The target surface that this binder covers is a mostly helical patch near the C-terminus of an ankyrin repeat-containing protein from Solanoideae. It combines small and hydrophobic side chains with tyrosines, a histidine and an arginine. All structures and binding outcomes here are computed predictions, and none comes from an assay.

Target sequence: MIKYYDLVAAGIKARNGFDALHIAAKQGDLGVVKVQMLVHPELSMSVDVADTTTLHSATNQGHIKVVNYLLEVESSFTTIAKSNGKTALHSAARNGHVQVVKAPLNKEAGIASRMDTKGQNALHMAVKGQNLEVVEELIRADAKLINIIDIKGNTALHIAARKGRAQVCYFLAYM

Starting minibinder, 65 residues: MEEELEKEFEELFEEGKPEEAPELFVDKLEEAENSENSEELIDKYVKIFLKAKRKYKKKKLKKKQ

Co-folded model of the target and the binder:
């Protein structure tokens, strides 16, 4: 009885700490993120049902201070992929968060070339948005991305053209 | 024809004004967006442009050697 209740209470405590960490990362609350990481260091690599890490949550929302802190504490976050193969860089690129895009590029040289389950890299994601600055940052990091095809045989230029992204098309065509 | 457009891109690349082939390409994409077969034409024009660009870059690399 006592041991069973202890195990249940520990499970509740760990789950509550996970929820608090992810909520704080989504909201950009660096102070709460720091406290949660100190109190519950085991939660740093925790994922939700979609394999979303704390880093993915912060990158989706563009919270650069939280992103920088998480990568300072644990740089291997850059290589963690969701069940669909997307890393935090994929998410930052699609959402057009320029400052957040730079953080994983600085931590992991090969991260821009990582492909999701559709064969799409971060440049494929970036051209779906309209933030040309993100496209420029990715190409500056690895110009070979321009020629990479996904599983359908499409480069980023194909995707930009299909999406009607004229400015991105011009930039990719120029390069 | 595909060959005619490919040659047009190649000629623009050879003239050494880096903006002209991309400008024509984007104009062609805008035309394709308004056509009945827009998705097919867009994919075709991207393929043609990239083929001409690769040919030009190969020539440029050989000259550097």

From the binder's helix 2, P22, E23, F25, V26 and L29 cover target L157, A161, C169, Y170, A173 and Y174, and loop residue P18 also meets Y174. From helix 3, I42, V46, F49 and L50 rest against target L157, H158, A161 and A173. Binder E39 and D43 form salt bridges with target R162, while K53 and K57 hydrogen-bond to the target's terminal backbone.

Each design mutates the parent sequence, meaning the best binder so far, and is compared with it. Mutations always refer to the binder.

For this binder, E39D+D43I+L50Y is predicted to hinder binding severely. No reliable pose emerges, so we can reason only from the old contacts. D43I removes a charge paired with target R162, E39D shortens the other acid in that pairing, and L50Y puts a polar ring against target L157. Their effects cannot be separated here.

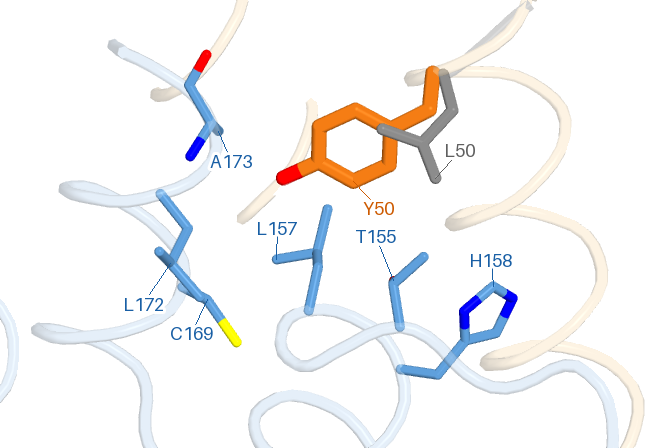
L50Y overlaid on the parent's pose near target L157, H158 and L172, with the old side chain gray, the new one orange and target residues blue. Each close-up shows one of several predicted models, with close polar atoms joined by dashes; the text goes by what most predictions agree on, which may be fewer bonds.

Once K17N+E30K is made, the predicted interaction is greatly strengthened. Loop position 17 has no steady target contact in either form, and position 30 in helix 2 only grazes target A166 before and after. Binder E39 even loses its packing against target R162. These contacts do not explain the gain. Both mutations enter the parent sequence.

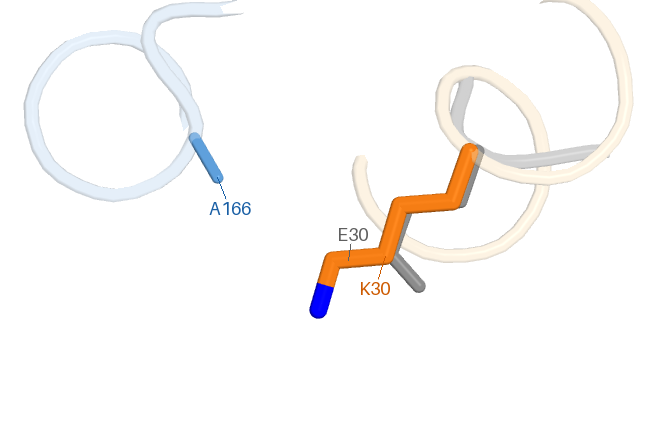
E30K beside target A166.

Carrying P18K+F25Y+K47Y, the binder is greatly impaired in predicted binding, and its placement becomes uncertain. P18K replaces the rigid proline against target Y174, while K47 had no steady partner. F25Y adds a hydroxyl beside target L157 and A173, possibly a poor fit for such nonpolar neighbours.

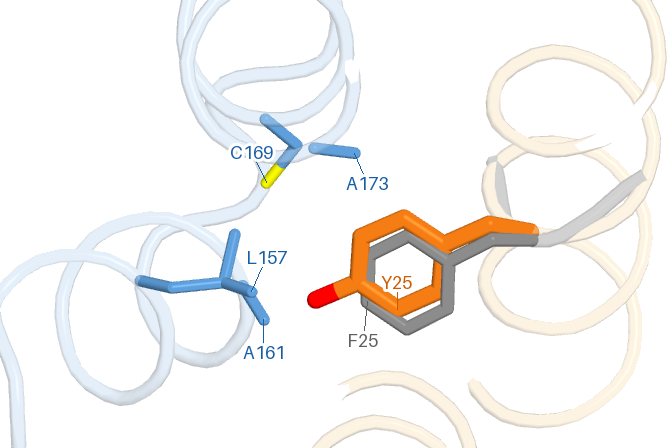
F25Y overlaid on the parent's pose near target L157, A161, C169 and A173.

E19H+I42T+K57R is predicted to be about binding-neutral. Where E19 only brushed the target's tyrosines, H19 hydrogen-bonds to Y170 and lies against Y174. T42 keeps the contact with target A161 and adds R162, and R57 turns a faint touch on target M175 into a backbone hydrogen bond. Extra contacts need not improve a prediction, and the parent sequence stays.

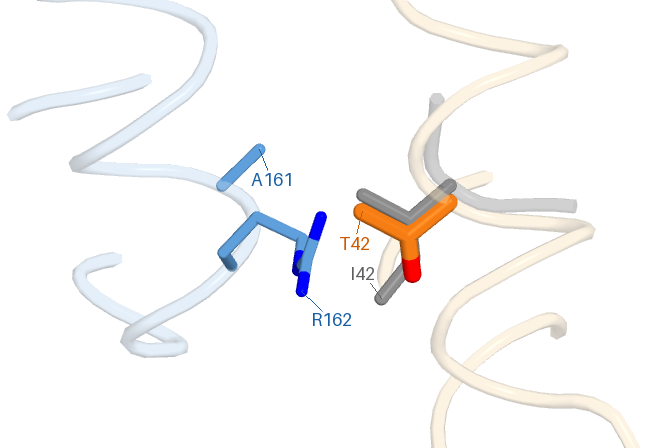
I42T beside target A161 and R162.

With D43E+L50F, the modelled interaction is badly undermined, leaving no dependable pose. Glutamate keeps the charge that paired with target R162 but lengthens its reach, and phenylalanine is bulkier than the leucine against target L157. Geometry may matter at either position, even when the chemical class is conserved.

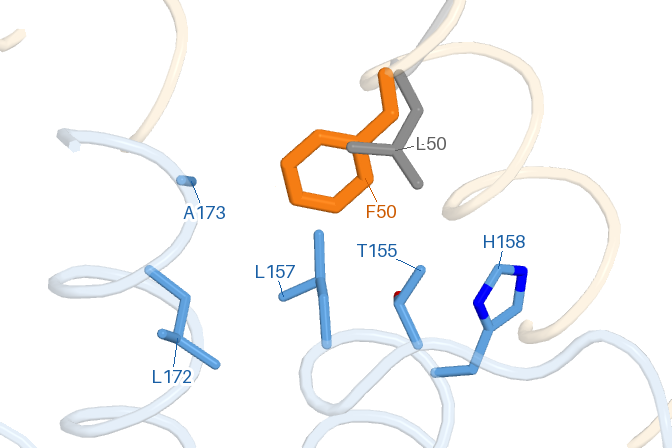
L50F overlaid on the parent's pose near target L157, H158 and L172.

Carrying E3K+E39D, the binder is essentially unchanged in predicted binding. Position 3 in helix 1 makes no steady contact either way. D39 settles against target R162, which E39 hardly reaches in the parent sequence. The shorter acid is thus tolerated, which shifts suspicion in the first design toward D43I and L50Y. Neither E3K nor E39D is kept from this design.

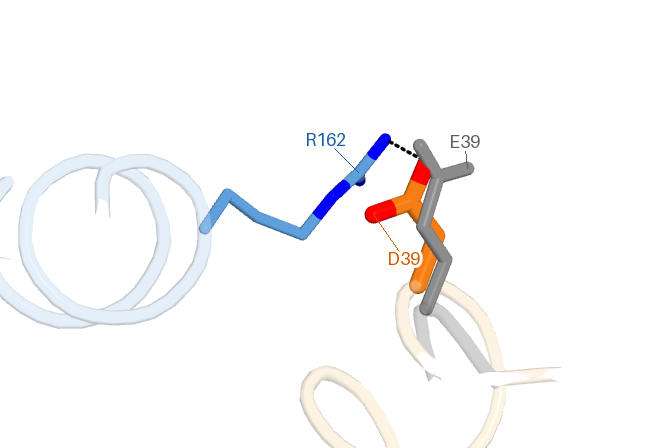
E39D beside target R162.

For this binder, K30E+E33V+K47I is expected to hinder binding greatly. The complex has no well-defined arrangement. K30E undoes an earlier mutation near target A166, E33V removes a charge that skimmed target A161 and G164, and K47I changes a residue without a steady partner. Such marginal contacts do not account for the loss.

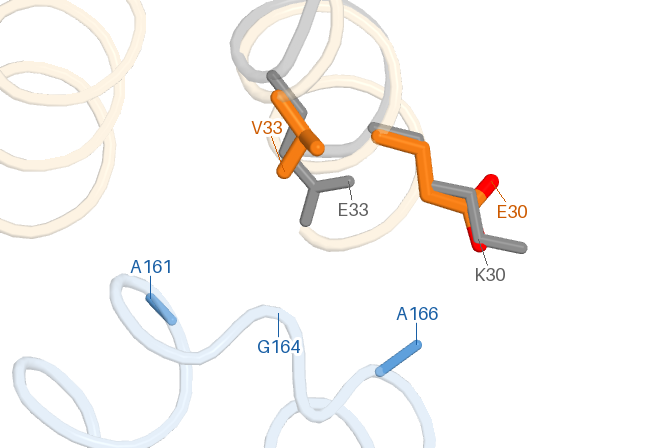
K30E+E33V near target A161, G164 and A166.

Once E23K+F49M+K57H is made, the predicted interaction is preserved at about the parent's level. Position 23 loosens its contact with target Y170, M49 keeps target A173 but gives up L157, and H57 loses the faint contact with target M175. These positions appear to have some latitude, with methionine supplying a flexible hydrophobic substitute at 49. The parent sequence is retained.

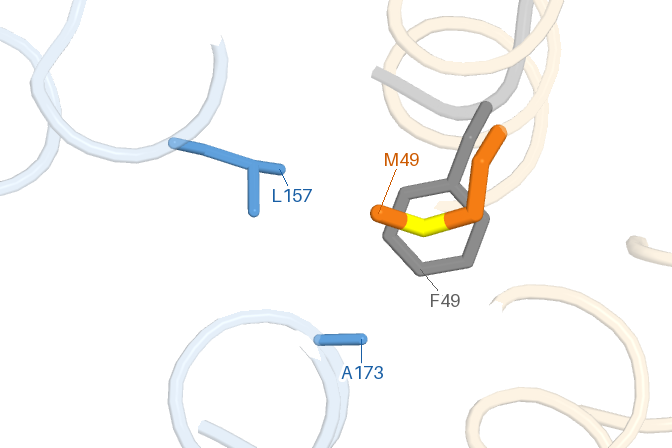
F49M beside target L157 and A173.

Carrying E19Q+I42F, the binder is much impaired in computed binding and cannot be placed reliably. E19 made only glancing contact with target Y170 and Y174, whereas I42 sat directly against target A161. Since the smaller threonine was tolerated at 42, crowding by phenylalanine is a plausible cause, though it is not isolated.

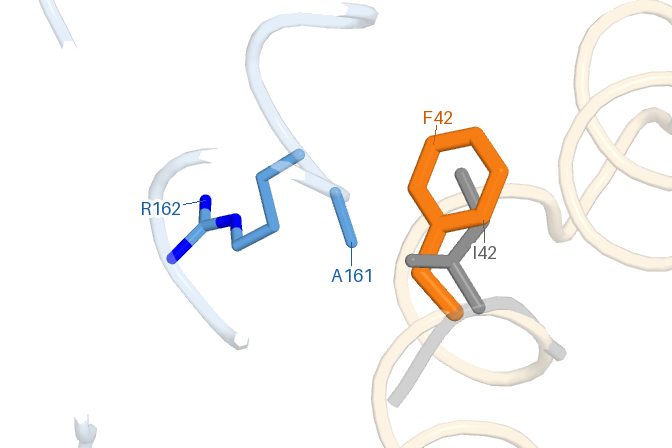
I42F near target A161 and R162.

P18E+I42V+V46F is predicted to hinder binding sharply. Again the pose is unresolved. P18E swaps the proline on target Y174 for an acid, I42V trims the side chain on target A161, and V46F puts a large ring where valine met target H158. That ring may not fit between closely apposed helices.

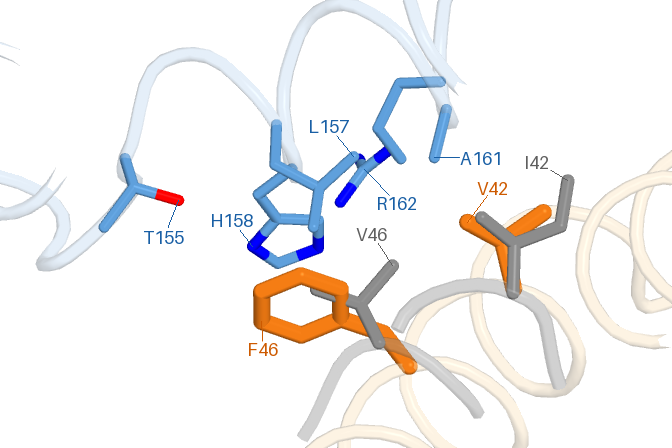
I42V+V46F near target L157, H158, A161 and R162.

With P18E+V26L+E33H, the predicted interaction is greatly undermined. E18 loses the proline's contact with target Y174, which binder E19 now engages through packing and a backbone hydrogen bond. L26 still meets target C169 and Y170, and H33 gains a hydrogen bond to the target's A161 backbone. However, binder P22 and E23 both lose their packing on Y170, suggesting that helix 2 sits less well.

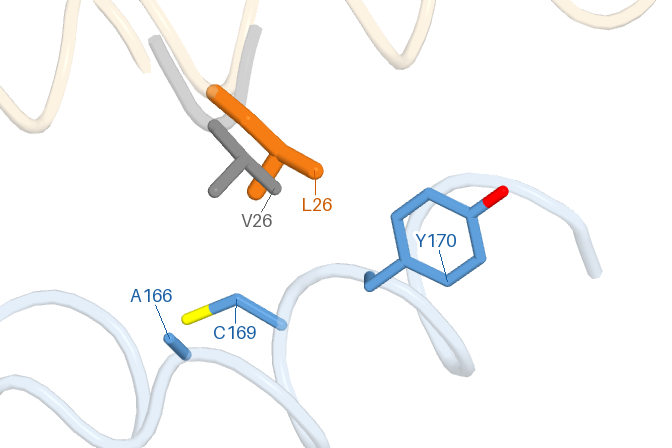
V26L beside target A166, C169 and Y170.

Carrying V26Y+L29W+K47L, the binder is severely impaired in modelled binding. No trustworthy pose remains. V26 lay against target C169 and Y170, and L29 against A161 and C169, while K47 had no steady contact. Large aromatics at 26 and 29 may overfill the space that compact aliphatic side chains occupied.

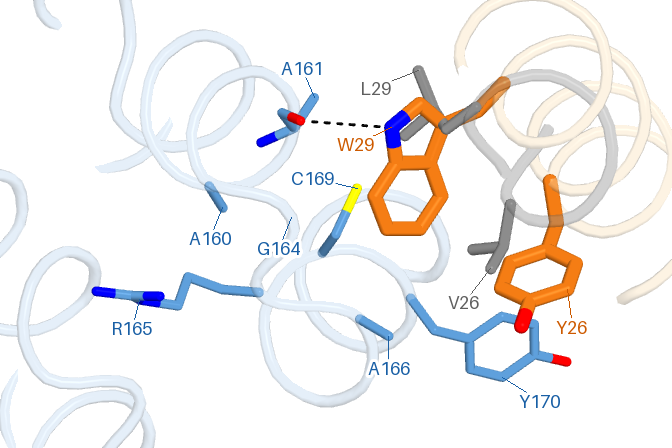
V26Y+L29W near target A161, A166, C169 and Y170.

For this binder, E23D+K57R is predicted to hinder binding greatly. D23 only brushes target Y170, where E23 rested against it, and R57 again hydrogen-bonds to the target's M175 backbone. K57R was tolerated in another combination, which casts suspicion on E23D. Yet lysine at 23 also loosened the Y170 contact in a neutral design, so the contacts leave this loss unexplained.

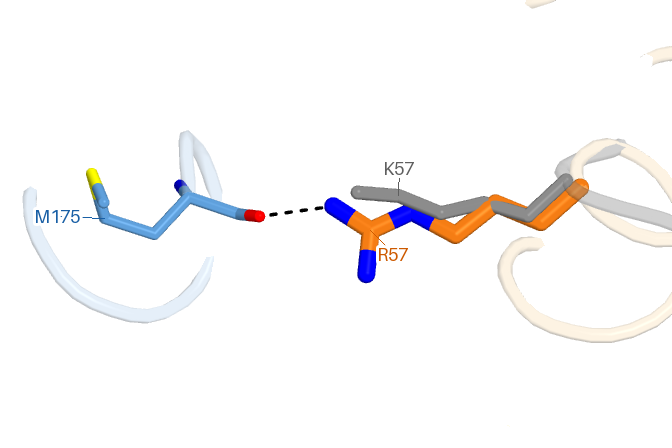
K57R beside target M175.

Once E33Q+F49W+K53W is made, the computed interaction is badly undermined, and the binder's position is uncertain. E33Q alters a marginal contact with target A161 and G164, and F49W enlarges the ring against target L157 and A173. K53W removes the amine that hydrogen-bonded to the target backbone at L172 and A173. Either added bulk or the lost amine could be responsible.

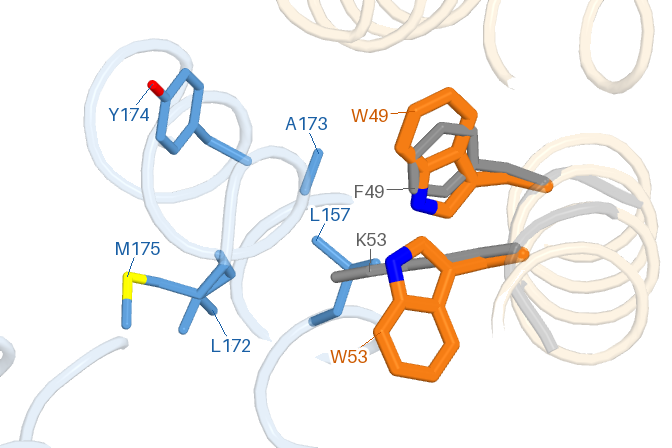
F49W+K53W overlaid on the parent's pose near target L157, L172, A173 and M175.

Carrying L29M+L50Y+K57R, the binder is greatly impaired in predicted binding, with no convincing pose. L29M changes the shape against target A161 and C169, K57R alters a faint contact with target M175, and L50Y replaces the leucine on target L157. Every design with an aromatic at 50 has fared poorly, suggesting limited room, although each has carried other mutations.

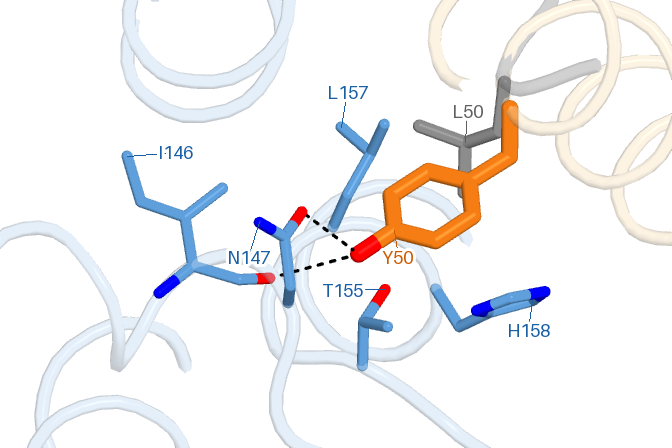
L50Y with target T155, L157 and H158.

E19K+E39D+K47D is predicted to help binding greatly. K19, like E19, only skims target Y170 and Y174. D39 rests against target R162 and forms a salt bridge with it, while D47 gains a hydrogen bond to target H158 where lysine had no steady partner. Short acids plausibly complement this histidine and arginine edge. E39D gave no gain alongside E3K, so the credit belongs to the combination. All three mutations are kept.

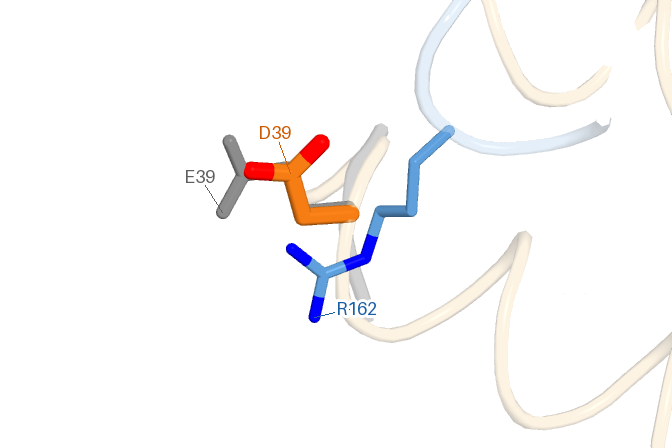
E39D beside target R162.

This last design is the best overall, carrying K17N+E19K+E30K+E39D+K47D. Its modelled interface is confident, and its predicted binding is far better than that of the starting binder.

Final sequence: MEEELEKEFEELFEEGNPKEAPELFVDKLKEAENSENSDELIDKYVDIFLKAKRKYKKKKLKKKQ

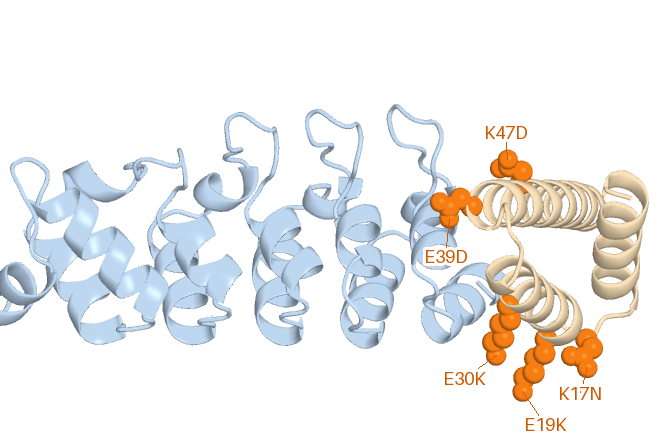
The final complex, with the target pale blue, the binder pale orange and side chains that differ from the start as orange spheres.

For this target, the predictions favor a close-fitting hydrophobic centre. Binder F25, V26, L29, I42, V46, F49 and L50 cover the surface around target L157, A161, C169 and A173, while P18, P22 and E23 meet the tyrosines Y170 and Y174. Threonine at 42, methionine at 49 and lysine at 23 appear tolerable.

Around that centre, the predictions favor aspartates at binder positions 39 and 43 for target R162, aspartate at 47 for target H158, and lysine at 53 for the target's terminal backbone. N17, K19 and K30 accompany the gains without a clear contact explanation.

They disfavor designs that enlarge the central side chains, especially to bulky aromatics, or that replace P18, D43 or K53. Because all these mutations came in combinations, the overall pattern is better supported than any rule about a single position.